Q: The target is a bacterial DUF1330 domain-containing protein, with this sequence: MSCYAIGHITVTNPDGYKEYAAQVPALIAAHGGKYLVRGGECTDVEGTMPHQRHVVLEFPTRQSLEGWYHSAEYQQILKIRLANSEGVMTIVDGFDGFDG

The starting minibinder is: GMNLSEEELEKLAERREEEAFENAKDAFLDEFEYDEEEEEEDEDDDDEEKKKKKKEIKKDYNTFKKTFYRAFKNYKKIIKEELKAQQ

Predicted starting complex, target first:
Amino acid sequence: MSCYAIGHITVTNPDGYKEYAAQVPALIAAHGGKYLVRGGECTDVEGTMPHQRHVVLEFPTRQSLEGWYHSAEYQQILKIRLANSEGVMTIVDGFDGFDG
Amino acid sequence: GMNLSEEELEKLAERREEEAFENAKDAFLDEFEYDEEEEEEDEDDDDEEKKKKKKEIKKDYNTFKKTFYRAFKNYKKIIKEELKAQQ
Repeated sequence: MSCYAIGHITVTNPDGYKEYAAQVPALIAAHGGKYLVRGGECTDVEGTMPHQRHVVLEFPTRQSLEGWYHSAEYQQILKIRLANSEGVMTIVDGFDGFDG
Repeated sequence: GMNLSEEELEKLAERREEEAFENAKDAFLDEFEYDEEEEEEDEDDDDEEKKKKKKEIKKDYNTFKKTFYRAFKNYKKIIKEELKAQQ
């Protein structure tokens, strides 16, 4: 069952954030993940989102997602993201009611 | 039926590597608005700021490739062990 990491991020220092952004796609892919949404243009239709950069990652299982998030390599570069952005991230199980 | 030879395990892992690299590459290139087809057109351009920025993106792409292959090398071993365990 697929599992998703959903992030809502405000980049506070773009130059510092790029150091993180250059490394993270490789780590996501190395744990079987892929981007579905990556900072695309967004429109608030009901209410106002507190953060404007949205990221959705799809992993083949919750185990693979948690393996990525808690890996030593990711935890090291995560410090760069946290120092250069604000926001939240959550892990959500997928819904298999749709043909993938 | 599902006894995979070492050669078949390697080929499956290589296919997974190719797919993972393409997805990761697409995400990297999209973030930096890098267009491989425009690369050869403006190397002798009078715009020094644009030339400098293009060189920085190329350095970041090389870093991305090194990081991917280093990280996937370990995961490739994990993939092969998982496939063996399913036997």

A: Every structure and binding effect discussed here is a computational prediction, not a measurement.

Q: Does Glu31Gln/Phe68Met reduce the binder's affinity for the target?

A: No, predicted affinity seems steady. Neither design has a reliable placement on the target, so contacts cannot be compared. The starting sequence remains the parent, the best design so far, on which substitutions are made.

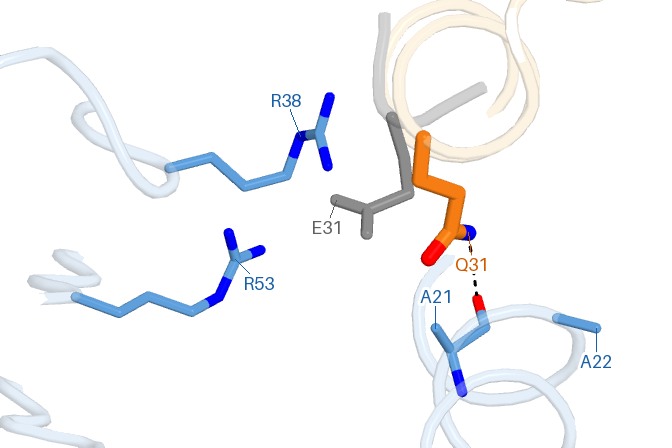
Glu31Gln near target Ala21, Ala22, Arg38 and Arg53, with the old side chain gray, the new one orange and target residues blue. Throughout, dashed lines are the polar contacts of just the one model drawn; the description keeps to bonds found in a majority of the models.

Q: What is the expected outcome of Ala20Thr/Asn23Phe/Phe28Leu/Phe72Tyr?

A: Binding is predicted to be impaired relative to the parent. The substitutions lie in binder helices 1 and 3, but with neither design docked convincingly, no contact explains the decline.

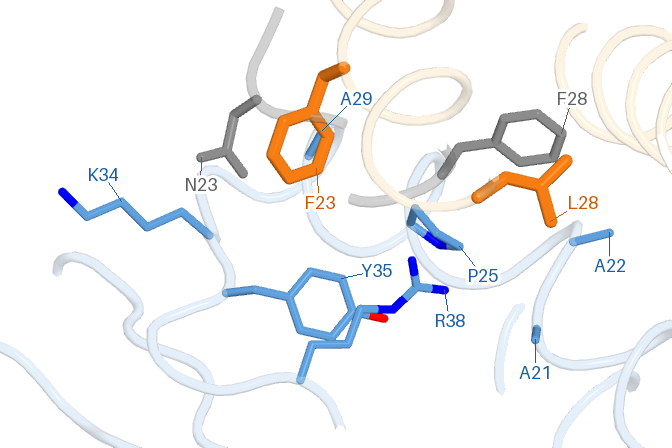
Asn23Phe and Phe28Leu near target Ala22, Pro25, Lys34 and Tyr35.

Q: Were the binder to carry Phe28Ile/Phe32Arg, how would it fare?

A: Likely worse than the parent. Helix 1 gives up aromatic rings and gains a charge, which may remove useful nonpolar surface, though the binding geometry is still too uncertain to tell.

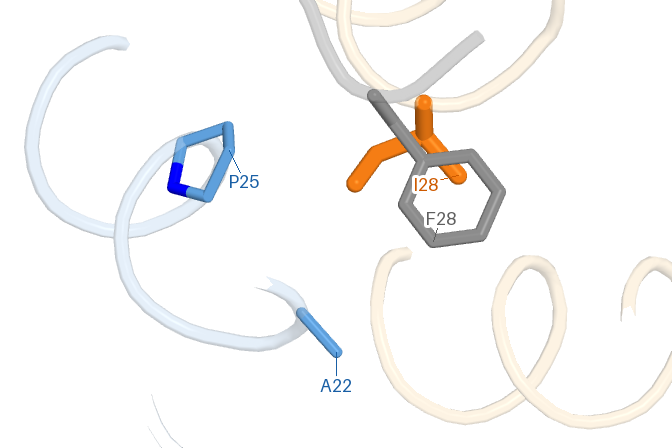
Phe28Ile near target Ala22 and Pro25.

Q: Does Glu31Trp/Tyr75Gly favor or disfavor binding?

A: It is predicted to do neither. Adding a large ring to helix 1 and removing one from helix 3 leaves the binder without a well-defined position.

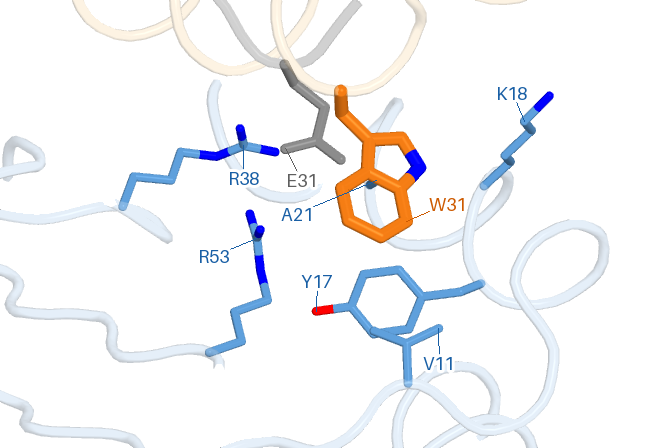
Glu31Trp near target Tyr17, Lys18, Ala21, Arg38 and Arg53.

Q: Does the Ala24Phe/Tyr75Val design bind more tightly or more loosely than the parent?

A: Neither; it is expected to bind about as well. It does take up a discernible position, with binder Phe24 grazing target Ala22, Gln23 and Ala26, and binder Val75 resting on target Ala30. The starting sequence nevertheless stays the parent.

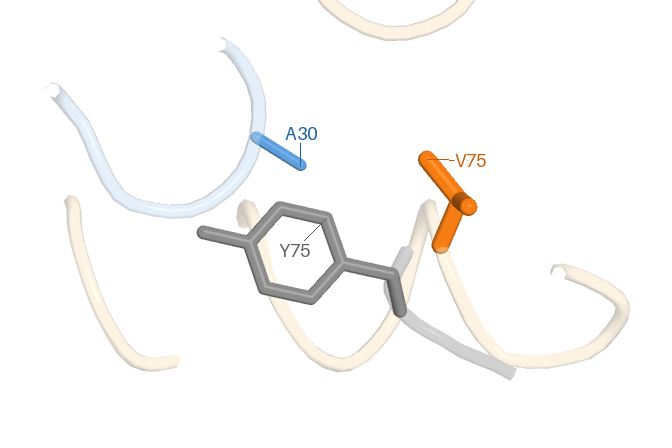
Tyr75Val near target Ala30, with the old binder laid onto the new pose.

Q: Does Phe64Met/Tyr75Asn reduce binding?

A: No, it greatly increases predicted binding. Where the parent has no reliable placement, helix 3 now lies against the target. The binder's flexible, nonpolar Met64 packs against target Ala26, while its Asn75 sits against target His31 and hydrogen-bonds to it. A short amide plausibly suits that histidine, but neither substitution can be credited alone. This design becomes the parent.

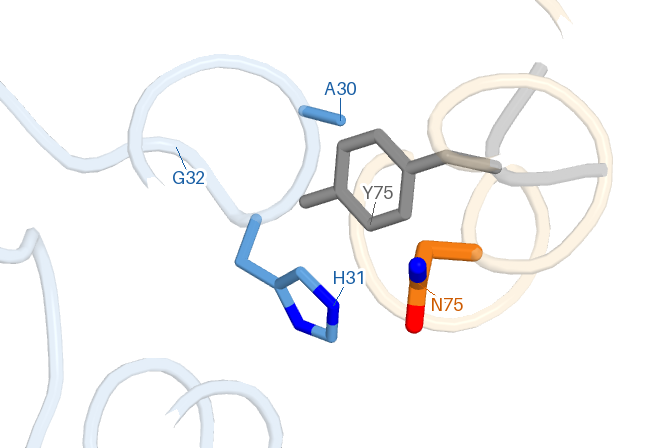
Tyr75Asn near target Ala30, His31 and Gly32.

Q: Does Ala24Ile/Glu82Ala lower affinity?

A: Yes, computed affinity decreases. Binder Ala24 rests on target Pro25, and the larger isoleucine also reaches target Ile28, Ala29 and Tyr35. Binder position 82 trades a hydrogen bond with target Thr61 for packing against target Pro60. The binder shifts, its Phe28 leaving target Ala22 and its Phe32 leaving target Lys18 and Ala21. Local gains may thus cost packing farther along the helix.

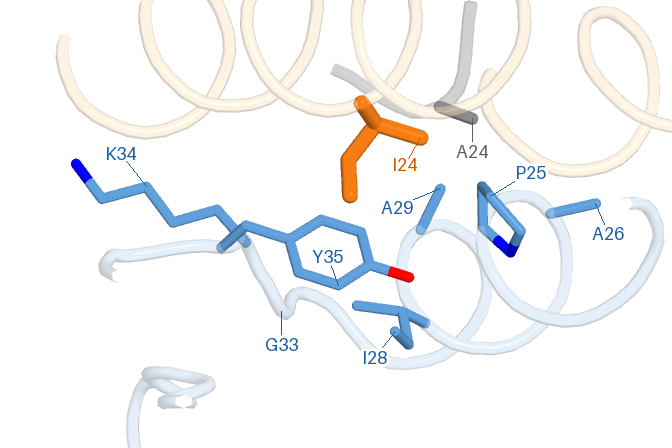
Ala24Ile near target Pro25, Ile28, Ala29 and Tyr35.

Q: What outcome is expected for Asn62Lys/Thr63Ser?

A: Predicted binding improves. Binder position 62 has no lasting target contact before or after. Nor does the old Thr63, whereas Ser63 hydrogen-bonds to target Gln23, as binder Thr67 now does too. Serine keeps the hydroxyl without threonine's methyl group, perhaps easing its approach to the amide, though Lys62 may also contribute. Both substitutions are carried into the new parent.

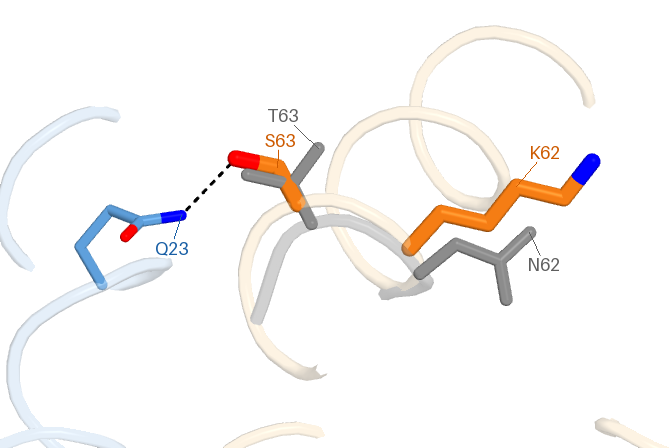
Thr63Ser and Asn62Lys, with target Gln23.

Q: How would the binder fare with Glu39Val/Lys51Arg?

A: Likely far worse than the parent. Neither position, in helices 2 and 3 respectively, touches the target steadily in either design, so direct contacts do not explain it. Yet the binder moves: its Ser63 and Thr67 lose their hydrogen bonds to target Gln23 and its Phe68 leaves target Ala26, while its Asn23 picks up target Lys34 and the Tyr35 backbone.

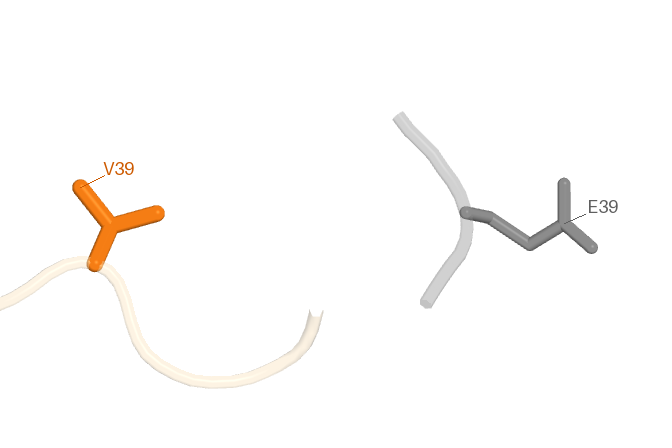
Glu39Val, with the old binder laid onto the new pose and no target residue close enough to draw.

Q: Is binding favored or disfavored by Asp30Glu/Ser63Asn/Met64Leu/Thr67Asp?

A: It is strongly disfavored in the prediction. Binder Glu30 keeps the salt bridge to target Arg38 but not the packing. Binder positions 63 and 67 stop hydrogen-bonding to target Gln23, and Asp67 leaves target Ala26 and Leu27, a nonpolar patch that probably suits a charge poorly. The binder slides, its Leu64 landing on target Lys18 and Ala22 and its Phe68 coming off target Ala26, Ala29 and Ala30.

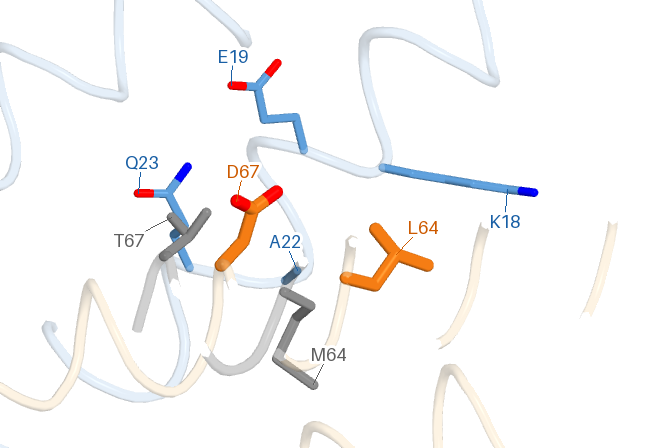
Thr67Asp and Met64Leu near target Lys18, Ala22 and Gln23, with the old binder laid onto the new pose.

Q: Would Asn23Leu/Ser63Ile bind more tightly or more loosely?

A: More loosely, by prediction. Binder position 23 only skims the target around Lys34 with either side chain. Binder Ile63 has no hydroxyl and merely brushes target Gln23, and binder Asp30 stops packing against target Arg38. The missing hydrogen bond is a plausible cause, though not an isolated one.

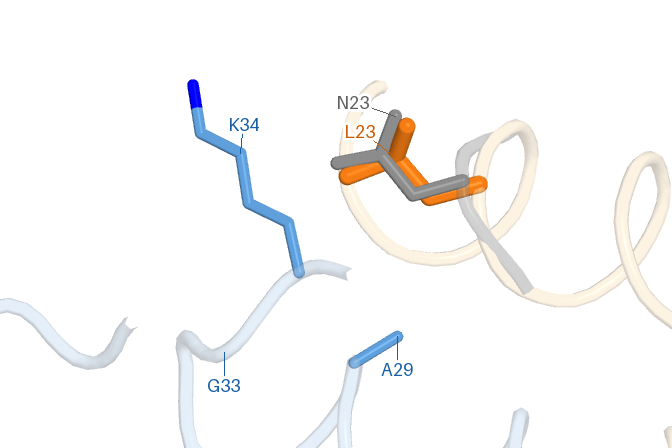
Asn23Leu near target Ala29, Gly33 and Lys34.

Q: Does Tyr69Leu/Leu83Ile reduce binding?

A: No, predicted binding holds. Neither helix 3 position engages the target consistently, before or after. The hydrogen bond from binder Glu82 to target Thr61 disappears, suggesting that it is dispensable. The parent is unchanged.

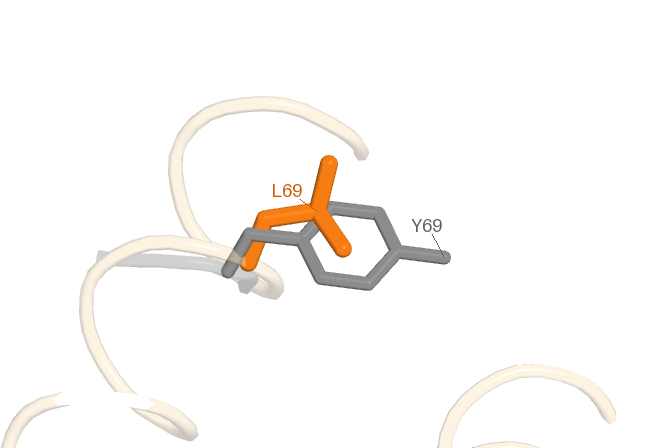
Tyr69Leu, with no target residue close enough to draw.

Q: Does Ser63His/Asn75Tyr reduce affinity?

A: No, modelled affinity seems steady, although the binder repositions. Its His63 hydrogen-bonds to target Glu19 instead of Gln23, and its Tyr75 lies on target Ala26, Leu27 and Glu73 instead of His31. Binder Met64 and Thr67 leave target Ala26, while binder Asp60 gains a salt bridge to target Lys18. The new contacts may offset those lost, and the parent stays.

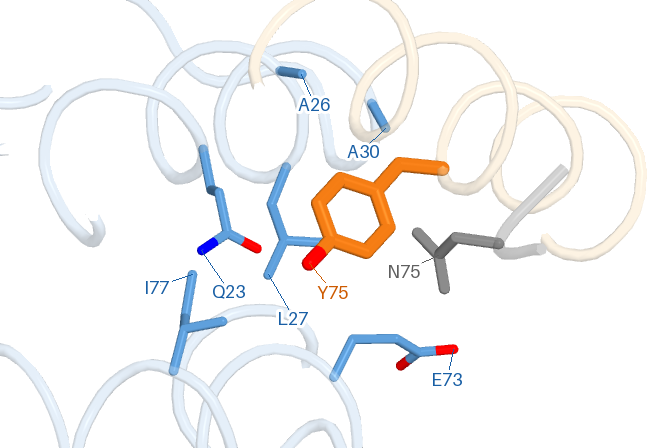
Asn75Tyr near target Ala26, Leu27 and Glu73, with the old binder laid onto the new pose.

Q: What is the expected result of Ala24Gly/Ala71His?

A: Predicted binding is severely impaired. Without its methyl group, binder position 24 hardly reaches target Pro25, and glycine may also loosen the helix. Binder His71 presses on target Leu27 and Glu73, which alanine only grazes. Despite gains elsewhere, binder Ser63 and Thr67 lose their hydrogen bonds to target Gln23, and binder Phe32 leaves target Lys18.

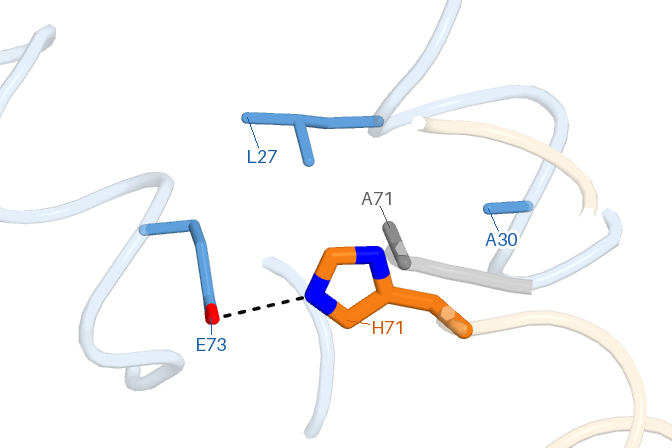
Ala71His near target Leu27, Ala30 and Glu73.

Q: Were the binder to carry Ala24Ser/Ala27Ser/Glu31Asn/Thr67Arg, how would it do?

A: Likely far worse, with no dependable placement left. In the parent, the alanines lie against target Pro25, Glu31 forms salt bridges with target Arg38 and Arg53, and Thr67 fits against target Gln23, Ala26 and Leu27. Hydroxyls on a nonpolar surface, a lost negative charge and a bulky arginine could each contribute.

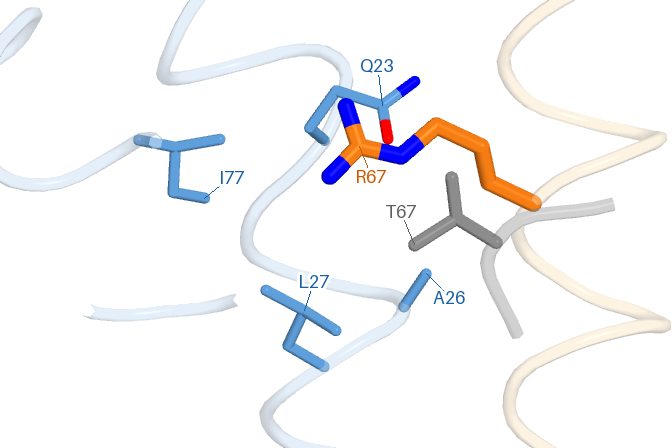
Thr67Arg near target Gln23, Ala26 and Leu27, with the variant laid onto the parent's pose.

Q: Does Ala24Leu/Met64Thr/Ala71Val/Asn74Tyr favor binding or disfavor it?

A: It strongly disfavors predicted binding. Binder Leu24 adds target Ala26 to its Pro25 contact, binder Thr64 still meets target Ala26, and binder Val71 firms up light contacts with target Ala30 and Glu73. Binder Tyr74 finds no stable partner. The hydrogen bonds from binder Ser63 and Thr67 to target Gln23 vanish again, perhaps because added bulk disturbs the close fit.

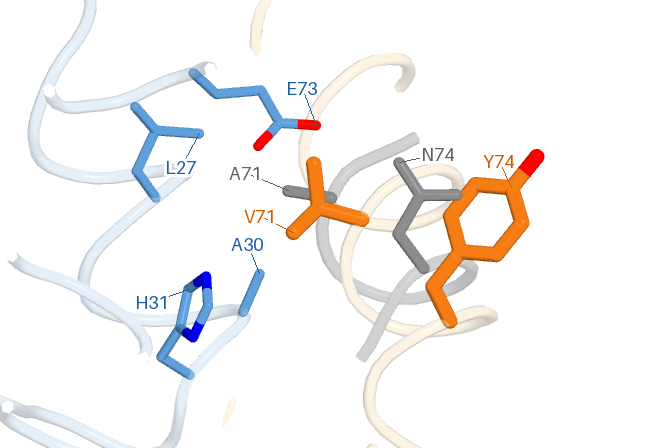
Ala71Val and Asn74Tyr near target Leu27, Ala30, His31 and Glu73.

Q: Is Phe28Leu/Glu82Ile a tighter or a looser binder than the parent?

A: It is predicted to be much looser. The parent's Phe28 covers target Ala22 and its Glu82 hydrogen-bonds to target Thr61, whereas this design cannot be placed reliably. Since that hydrogen bond already looks dispensable, the lost aromatic ring is the likelier cause.

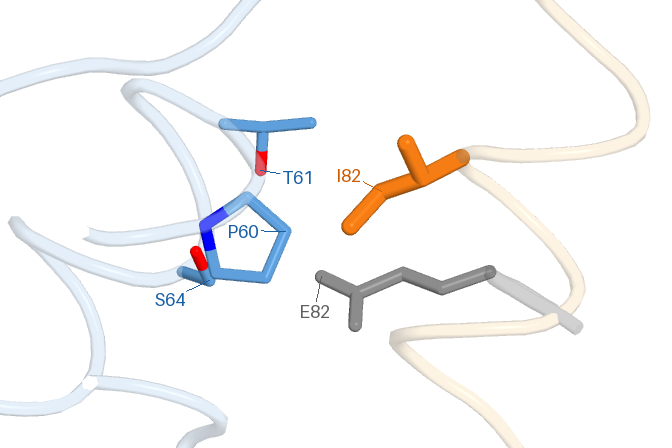
Glu82Ile near target Pro60, Thr61 and Ser64.

Q: Does Ala20Gly/Lys59Glu/Asp60Leu/Glu82Ile reduce binding?

A: No, it increases predicted binding. Binder Leu60 packs against target Ala22, which aspartate only brushes, and binder Ile82 exchanges the hydrogen bond to target Thr61 for packing against target Pro60. Both match nonpolar side chains to nonpolar surface, which may explain the gain, though neither is isolated. Binder Gly20 loosens the contact with target Ala29, and position 59 still has no regular partner. This design becomes the parent, and its Ile82 further implicates Phe28Leu in the previous decline.

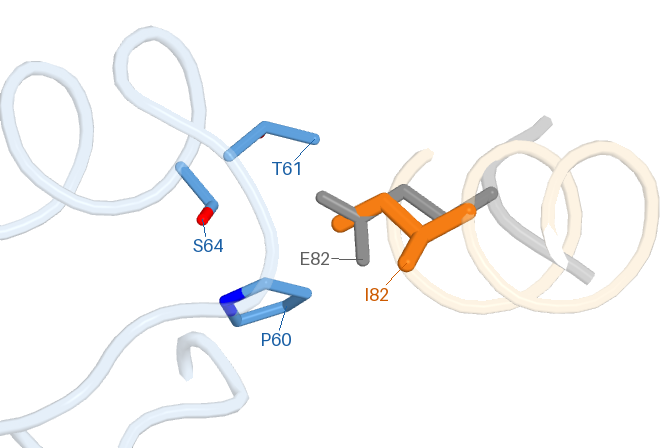
Glu82Ile beside target Pro60, Thr61 and Ser64.

Q: Which design is best overall?

A: This latest parent, carrying Ala20Gly/Lys59Glu/Asp60Leu/Asn62Lys/Thr63Ser/Phe64Met/Tyr75Asn/Glu82Ile. It has a confidently modelled interface and is predicted to bind far better than the start. Its sequence is: GMNLSEEELEKLAERREEEGFENAKDAFLDEFEYDEEEEEEDEDDDDEEKKKKKKEIKELYKSMKKTFYRAFKNNKKIIKEILKAQQ

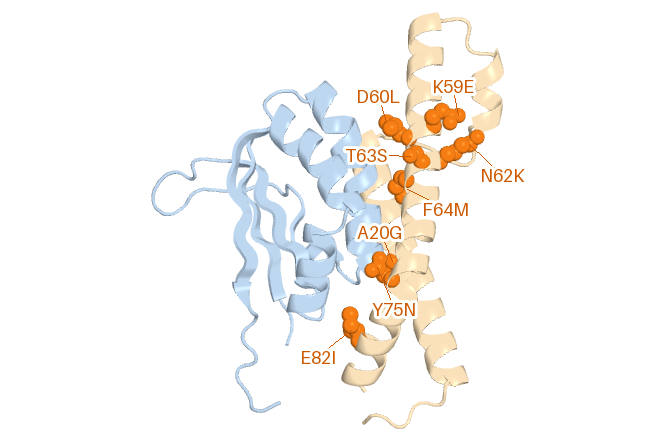
The whole final complex, with the target pale blue, the binder pale orange and side chains that differ from the start as orange spheres.

Q: What does this target want from a binder?

A: The predictions favor nonpolar cover for the target's alanine-rich helix, with polar partners around it. On binder helix 1, that means small Ala24 and Ala27 against target Pro25, aromatic Phe28 and Phe32 over target Ala22, and acidic Asp30 and Glu31 paired with target Arg38.

On binder helix 3, they favor nonpolar Leu60, Met64, Phe68 and Phe72 along target Ala22, Ala26, Ala29 and Ala30, with binder Ile82 on target Pro60. The binder's small hydroxyl-bearing Ser63 and Thr67 hydrogen-bond to target Gln23, and its Asn75 to target His31. Its Arg70 pairs with target Glu73, and its Arg16, back on helix 1, reaches the backbone of target Gly32.

They generally disfavor replacing the alanines at binder positions 24 and 71, removing the ring at 28, putting a charge at 67, or losing the hydrogen bonds to target Gln23 without compensation. Because the substitutions all come in groups, each of these preferences remains an inference.